The target is a bacteriocin immunity protein from an unclassified Lactococcus.

Target sequence: MKTKETFLEELYHLVLSVDVTADERPAFLRAKQALEEGQDLQKVALNLKRELSPIMVEQKFSEEGLAFFKRLSKEYLGLGPKGAVFIL

Starting nanobody, numbered sequentially along the chain: QVKLQESGGGLVQPGESLTLSCAVSVRSSPILRGGWYRQAPGKQREMVASIRLSGTTDYLDSVKGRFTVSRDNTKNTVKLQMNSLKPEDTAIYYCNARVLTKDGPEDYWGQGTQVTVSS

The two are predicted to dock like this:
Amino acid sequence: MKTKETFLEELYHLVLSVDVTADERPAFLRAKQALEEGQDLQKVALNLKRELSPIMVEQKFSEEGLAFFKRLSKEYLGLGPKGAVFIL
Amino acid sequence: QVKLQESGGGLVQPGESLTLSCAVSVRSSPILRGGWYRQAPGKQREMVASIRLSGTTDYLDSVKGRFTVSRDNTKNTVKLQMNSLKPEDTAIYYCNARVLTKDGPEDYWGQGTQVTVSS
Repeated sequence: MKTKETFLEELYHLVLSVDVTADERPAFLRAKQALEEGQDLQKVALNLKRELSPIMVEQKFSEEGLAFFKRLSKEYLGLGPKGAVFIL
Repeated sequence: QVKLQESGGGLVQPGESLTLSCAVSVRSSPILRGGWYRQAPGKQREMVASIRLSGTTDYLDSVKGRFTVSRDNTKNTVKLQMNSLKPEDTAIYYCNARVLTKDGPEDYWGQGTQVTVSS
């Protein structure tokens, strides 16, 4: 299970990565800042998944961003308001 | 394959200094966190010092003020400066690196280097 510390370590890298696109980077930065401010890990992870989903749909991920999104989606399945799982 | 190679261990007198170095064989994968652990005979392995990509460090209470961890991201090395060494610092010191691979973060360990502080 991913810890808050590990999640921050990955986000710090992604925010600074030269390969991550301008479409992705703001979402990574917002998630990093939210964790640094003490927000709940699961809440931040699910919100990040929500923000990244349109990028997946439009196929605008960098290689690193896509790999991260796939791991994020697997680890945080997000059940939606009524427990439904939405897979993109 | 990621490999870690420690160097710099040895036998010293109390109050002396040693610098441990760890070379992490990565080409383009980032080292998310580097650190040093130690294990003395009959004891469990314990974290001594760690340093994250952000520069944030953590230390075992008993070494604070005496040990300094640092990293060089261009050379992919992690160093531990050990000052004012005491006999209780005698242990095998292991380098640890958390590397972001294509499969996500993974921890790698060195084989260890002996540090002996004579009593």

Every structure and binding outcome here is a computer prediction, not a measurement.

## Variant 1: T101D + K102D

Q: What does T101D + K102D do to predicted affinity?

A: It lowers it, so the starting design remains the baseline. Both substitutions make the binder's CDR3 loop more negative. Neither design is placed reliably on the target, leaving no contacts to explain the drop.

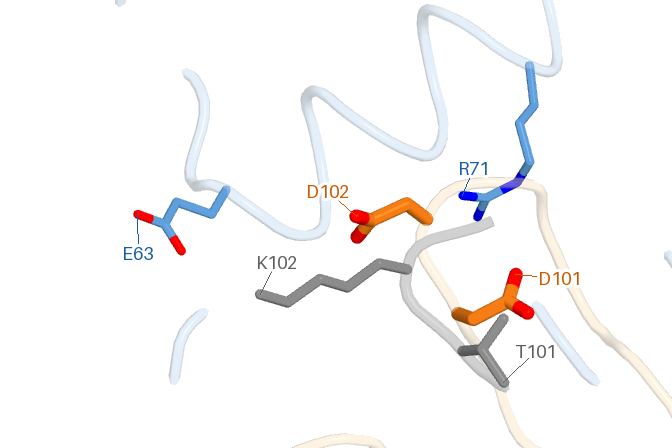
T101D + K102D beside target Glu63 and Arg71, with old side chains gray, new ones orange and target residues blue. Throughout, dashed lines are the polar contacts of just the one model drawn; some don't hold up in repeat predictions, and the text doesn't count them.

## Variant 2: L32I + R33Y

Q: Would you keep L32I + R33Y or drop it?

A: Drop it; predicted binding suffers. In CDR1, the pair reshapes a hydrophobic side chain and trades a positive charge for an aromatic ring. The binder's position remains uncertain, so the cause does too.

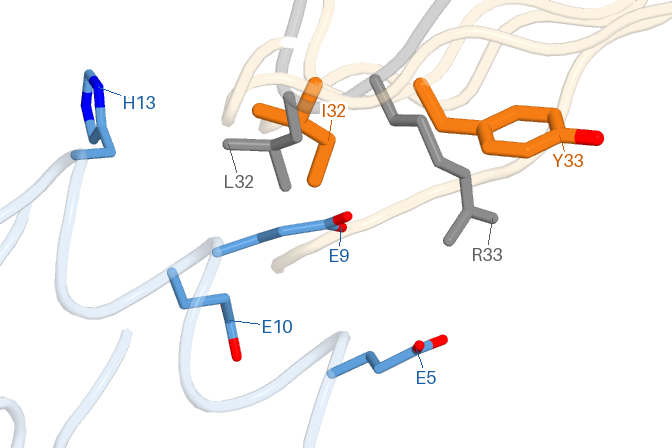
L32I + R33Y with target Glu5, Glu9, Glu10 and His13.

## Variant 3: L53I

Q: How does L53I compare with the baseline?

A: It is predicted to bind better and becomes the baseline. The model now places the binder confidently, with its CDR2 Ile53 against Glu9, Tyr12 and His13 on a target helix. Isoleucine branches closer to the backbone than leucine, which may suit this surface.

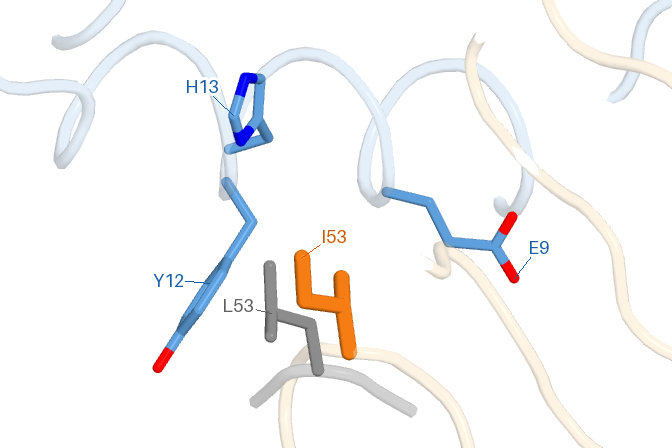
L53I with target Glu9, Tyr12 and His13.

## Variant 4: L100D

Q: Can you tell me what L100D does to affinity?

A: It sharply lowers predicted affinity and is discarded. Leu100 in the binder's CDR3 rests against target Glu10 and His13; with aspartate, no reliable pose remains. A likely reason is that nonpolar packing gives way to repulsion between two acids.

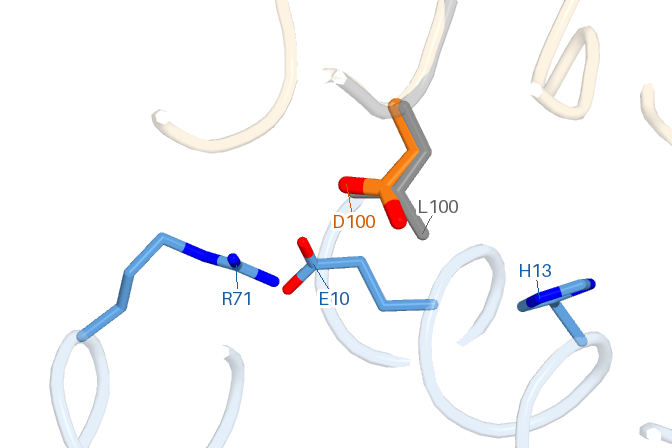
L100D overlaid on the baseline pose, with target Glu10, His13 and Arg71.

## Variant 5: S29D

Q: Is S29D one to keep?

A: It hardly matters; predicted binding is about the same, and the baseline stays. Neither serine nor aspartate at this CDR1 position touches the target consistently.

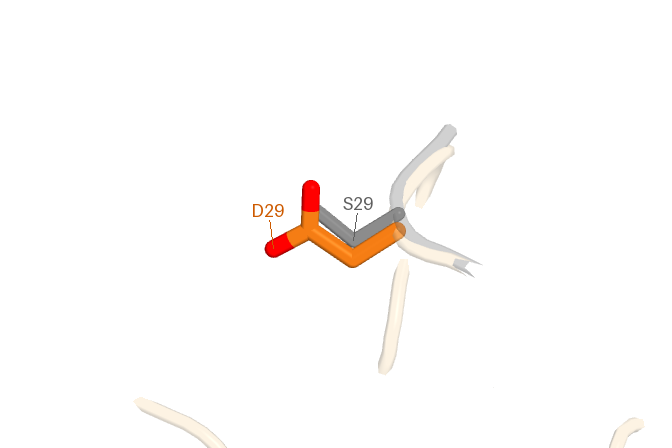
S29D, with no target residue close enough to draw.

## Variant 6: L32P

Q: How does L32P measure up to the baseline?

A: It falls far short in predicted affinity. Binder Leu32 lies against target Glu9 and Glu10, whereas the proline variant cannot be placed confidently. Proline restricts the backbone and has less reach, so it may distort CDR1 while removing packing. Leucine stays.

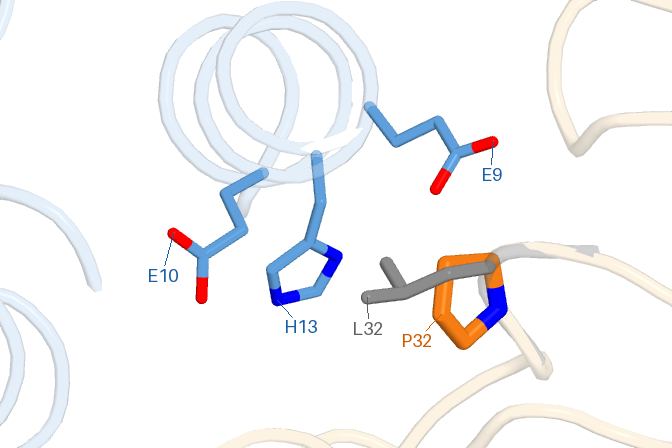
L32P overlaid on the baseline pose, with target Glu9, Glu10 and His13.

## Variant 7: L100Y

Q: What happens to affinity with L100Y?

A: It is predicted to fall, so the baseline holds. Leucine's packing against target Glu10 and His13 gives way to an uncertain pose. Tyrosine's shape or hydroxyl may fit poorly; an aromatic ring alone is apparently not enough.

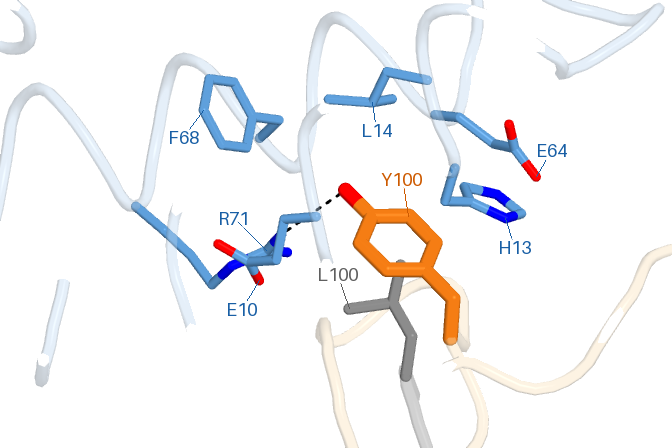
L100Y with target Glu10, His13, Leu14, Glu64, Phe68 and Arg71.

## Variant 8: L100W + K102N

Q: Would you keep or drop L100W + K102N?

A: Keep it; predicted binding improves, making this the baseline. Binder Trp100 retains leucine's contacts with target Glu10 and His13 and extends to Leu14, Glu64 and Phe68. Where binder Lys102 only grazes target Arg71, Asn102 makes a backbone hydrogen bond to it and rests on target Ala67. Binder Leu32 loses touch with target Glu10.

Tryptophan's broad ring plausibly suits this partly hydrophobic patch, but either substitution could supply the gain.

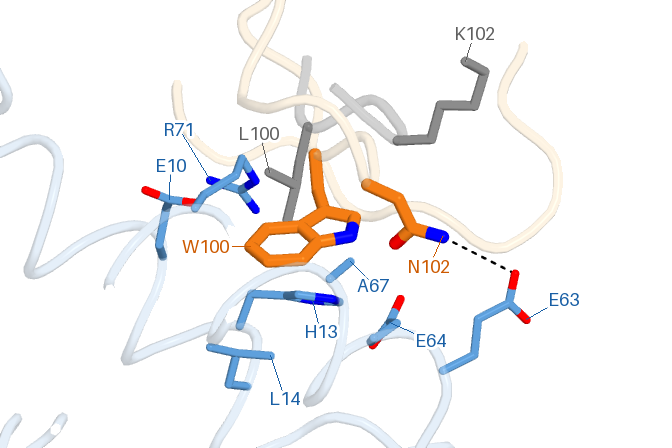
L100W + K102N with target Glu10, His13, Leu14, Glu64, Ala67 and Arg71.

## Variant 9: L32I + S54I

Q: Where does L32I + S54I stand against the baseline?

A: Far below it in predicted affinity, so neither substitution is kept. In the baseline, binder Leu32 meets target Glu9 and His13, and binder Ser54 meets target Tyr12. The variant has no dependable pose. Altered branching in CDR1 or extra bulk in CDR2 could be responsible.

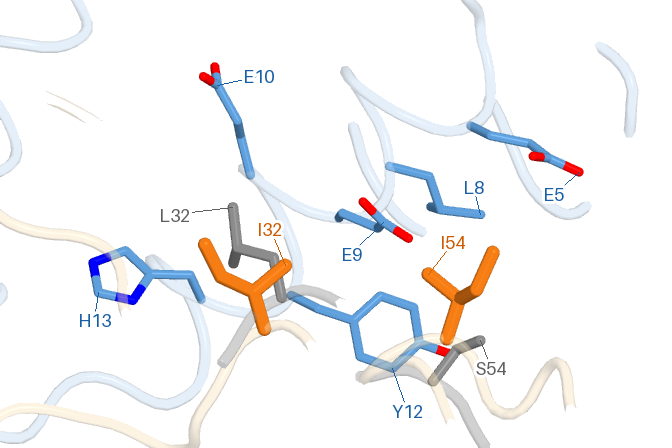
L32I + S54I with target Leu8, Glu9, Tyr12 and His13.

## Variant 10: P30Y

Q: What does P30Y do to predicted affinity?

A: It raises it greatly, setting a new baseline. In CDR1, Pro30 touches only target His13. Tyr30 keeps that contact and adds packing and a hydrogen bond with target Glu64, suggesting that a ring with a polar tip bridges the two well.

Nearby, binder Ser29 gains a backbone hydrogen bond to target His13 and contact with Leu16. The improvement comes despite binder Ile53 leaving target His13 and binder Arg98 losing its salt bridge to target Glu9.

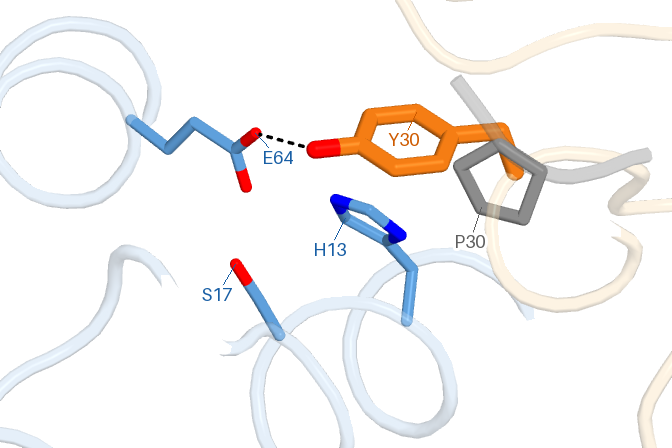
P30Y with target His13, Ser17 and Glu64.

## Variant 11: R52Y + W100R

Q: Should R52Y + W100R stay or go?

A: It goes; predicted binding suffers badly, and the pose becomes uncertain. In the baseline, binder Arg52 touches target Glu5 and forms a salt bridge with Glu9, while binder Trp100 covers target Glu10, His13, Leu14 and Phe68. Losing either the charge pair or the broad ring could explain the result.

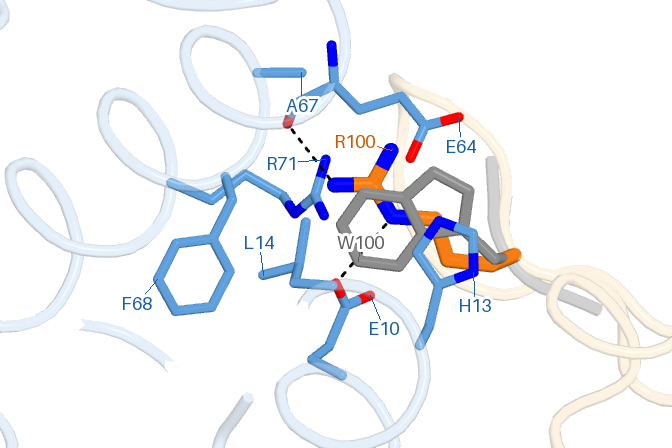
W100R with target Glu10, His13, Leu14 and Phe68.

## Variant 12: I53R

Q: How does I53R compare with the baseline?

A: It is predicted to bind far more weakly, so isoleucine stays. Binder Ile53 sits against target Glu9 and Tyr12; arginine instead meets Tyr12 and Leu16 and hydrogen-bonds to His13. Binder Arg52 and Arg98 gain salt bridges, but binder Ser29 and Tyr30 lose packing with target Leu16 and Glu64, respectively. These mixed changes do not clearly explain so large a drop, though compact hydrophobic packing may matter most here.

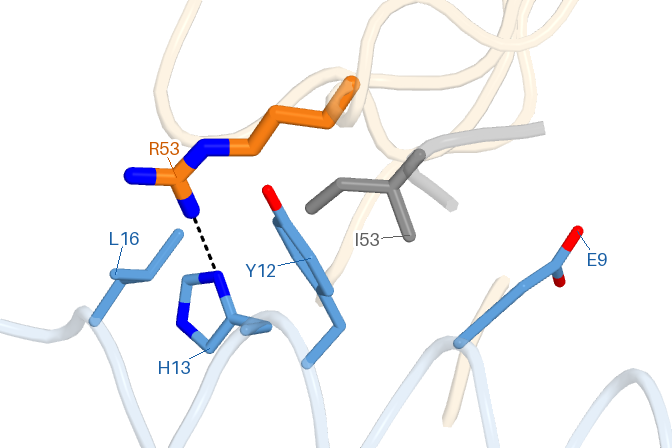
I53R with target Glu9, Tyr12, His13 and Leu16.

## Variant 13: S29D + S54T

Q: What effect does S29D + S54T have on affinity?

A: It raises predicted affinity, and both substitutions join the baseline. Binder Asp29 keeps serine's contacts and adds a hydrogen bond to target His13. Binder Thr54, with its extra methyl group, reaches target Leu8 as well as Tyr12. Elsewhere, binder Arg27 gains a salt bridge to target Asp19, and binder Trp100 gains a hydrogen bond to target Glu10 while leaving Phe68.

S29D is neutral in variant 5, but that position now touches the target, so either substitution may contribute.

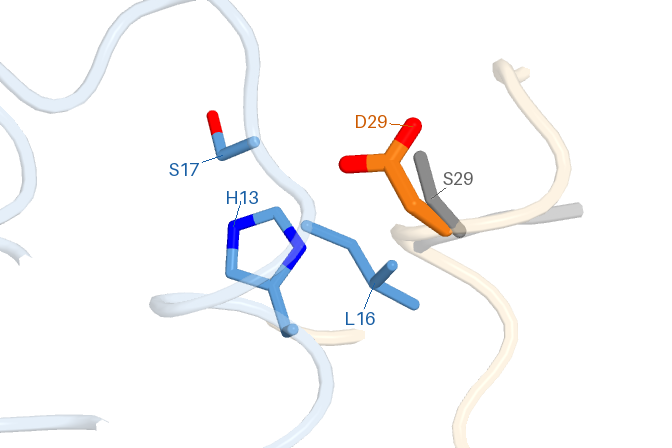
S29D with target His13, Leu16 and Ser17.

## Variant 14: Y30G

Q: Would you keep Y30G?

A: No; predicted binding weakens. Glycine only brushes target His13 and gives up tyrosine's packing and hydrogen bond with target Glu64. Binder Trp100 also loses its hydrogen bond to target Glu10. Binder Ile53 and Trp100 regain target His13 and Phe68, respectively, which apparently does not make up for the missing ring.

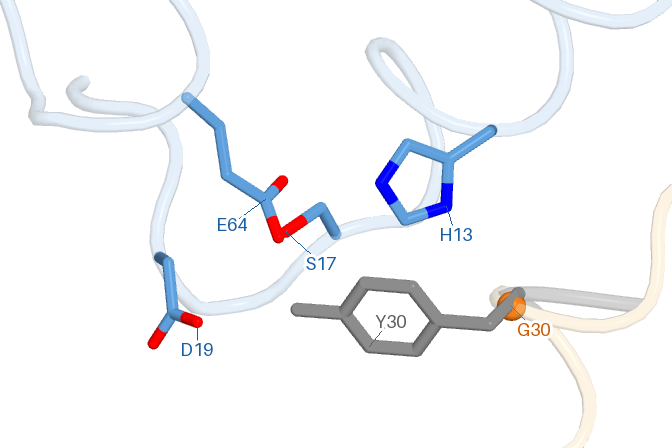
Y30G with target His13, Ser17, Asp19 and Glu64.

## Variant 15: R33K + N102Y

Q: How does R33K + N102Y fare against the baseline?

A: It matches it closely in predicted affinity and is not carried forward. Binder Lys33 lacks arginine's salt bridge to target Glu9. Binder Tyr102 trades asparagine's hydrogen bond to target Glu63 for packing against Glu63 and Glu64, retaining the Ala67 and Arg71 contacts. Gains and losses may cancel, or both substitutions may matter little.

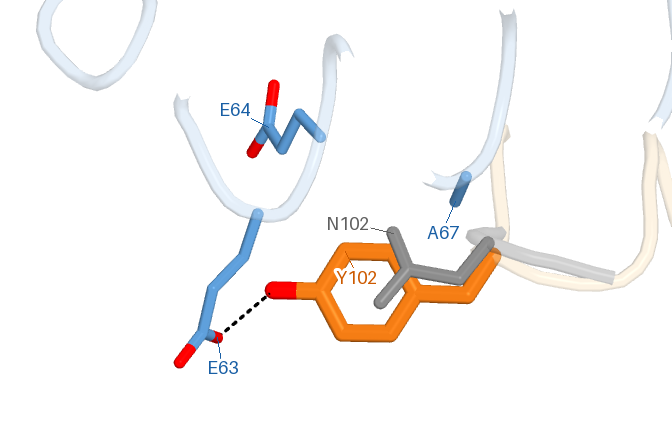
N102Y with target Glu63, Glu64 and Ala67.

## Variant 16: R52H + D103E

Q: What does R52H + D103E do to predicted affinity?

A: It leaves it essentially unchanged, and the baseline stands. Binder His52 still touches target Glu5 and replaces arginine's salt bridge to Glu9 with a hydrogen bond, which may be an adequate substitute. At binder position 103, either acid only skims target Arg71.

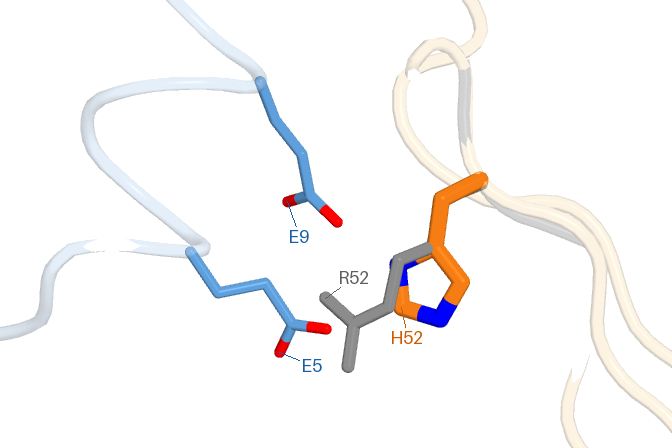
R52H with target Glu5 and Glu9.

## Variant 17: L32F

Q: Would you keep L32F or drop it?

A: Drop it; predicted binding suffers. Phenylalanine retains leucine's contact with target Glu9 and adds Glu10. However, target Glu9 loses its salt bridge to binder Arg33 and its packing with binder Arg52, while target Glu10 loses its hydrogen bond to binder Trp100. The larger ring may crowd its neighbors.

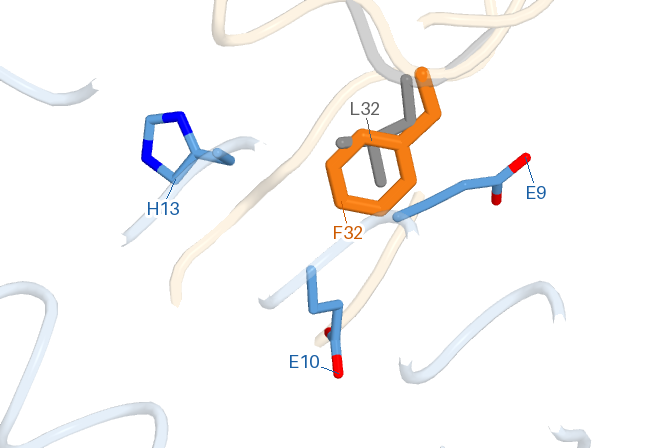
L32F with target Glu9, Glu10 and His13.

## What this target wants

The best design is variant 13, carrying S29D + P30Y + L53I + S54T + L100W + K102N. It has a confidently modelled interface and is predicted to bind far better than the start.

Final sequence: QVKLQESGGGLVQPGESLTLSCAVSVRSDYILRGGWYRQAPGKQREMVASIRITGTTDYLDSVKGRFTVSRDNTKNTVKLQMNSLKPEDTAIYYCNARVWTNDGPEDYWGQGTQVTVSS

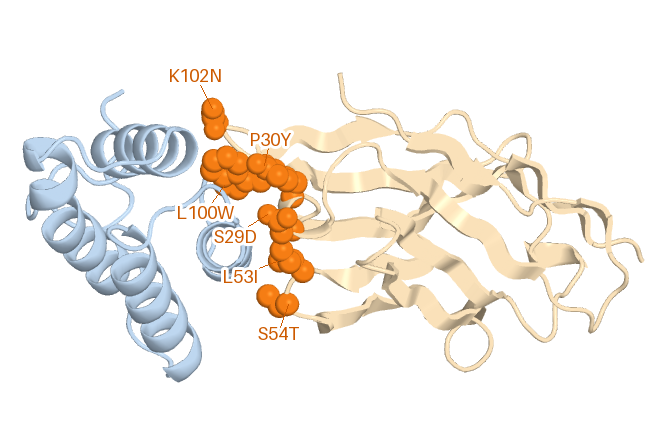
The final complex, with the target pale blue, the binder pale orange and substituted side chains as orange spheres.

The predictions favor a binder that covers the target's helical surface around Glu9, Glu10, Tyr12 and His13 and reaches across to Glu64. The clearest single gains come from a compact, hydrophobic isoleucine at binder position 53 and a hydrogen-bonding tyrosine at 30. Paired substitutions also support a broad tryptophan at 100, a small threonine at 54, and hydrogen-bonding aspartate and asparagine at 29 and 102.

Around this core, the modelled binder meets acids with arginines: its Arg33 and Arg52 pair with target Glu9, and its Arg27 with target Asp19. There seems to be some latitude, since paired variants tolerate lysine at binder position 33, histidine at 52 and tyrosine at 102.

At binder position 32, the predictions favor leucine over proline or phenylalanine, and isoleucine appears only in losing pairs. They also argue against glycine at 30, arginine at 53, and aspartate or tyrosine at 100, where arginine is suspect too, though it is tested only alongside another substitution.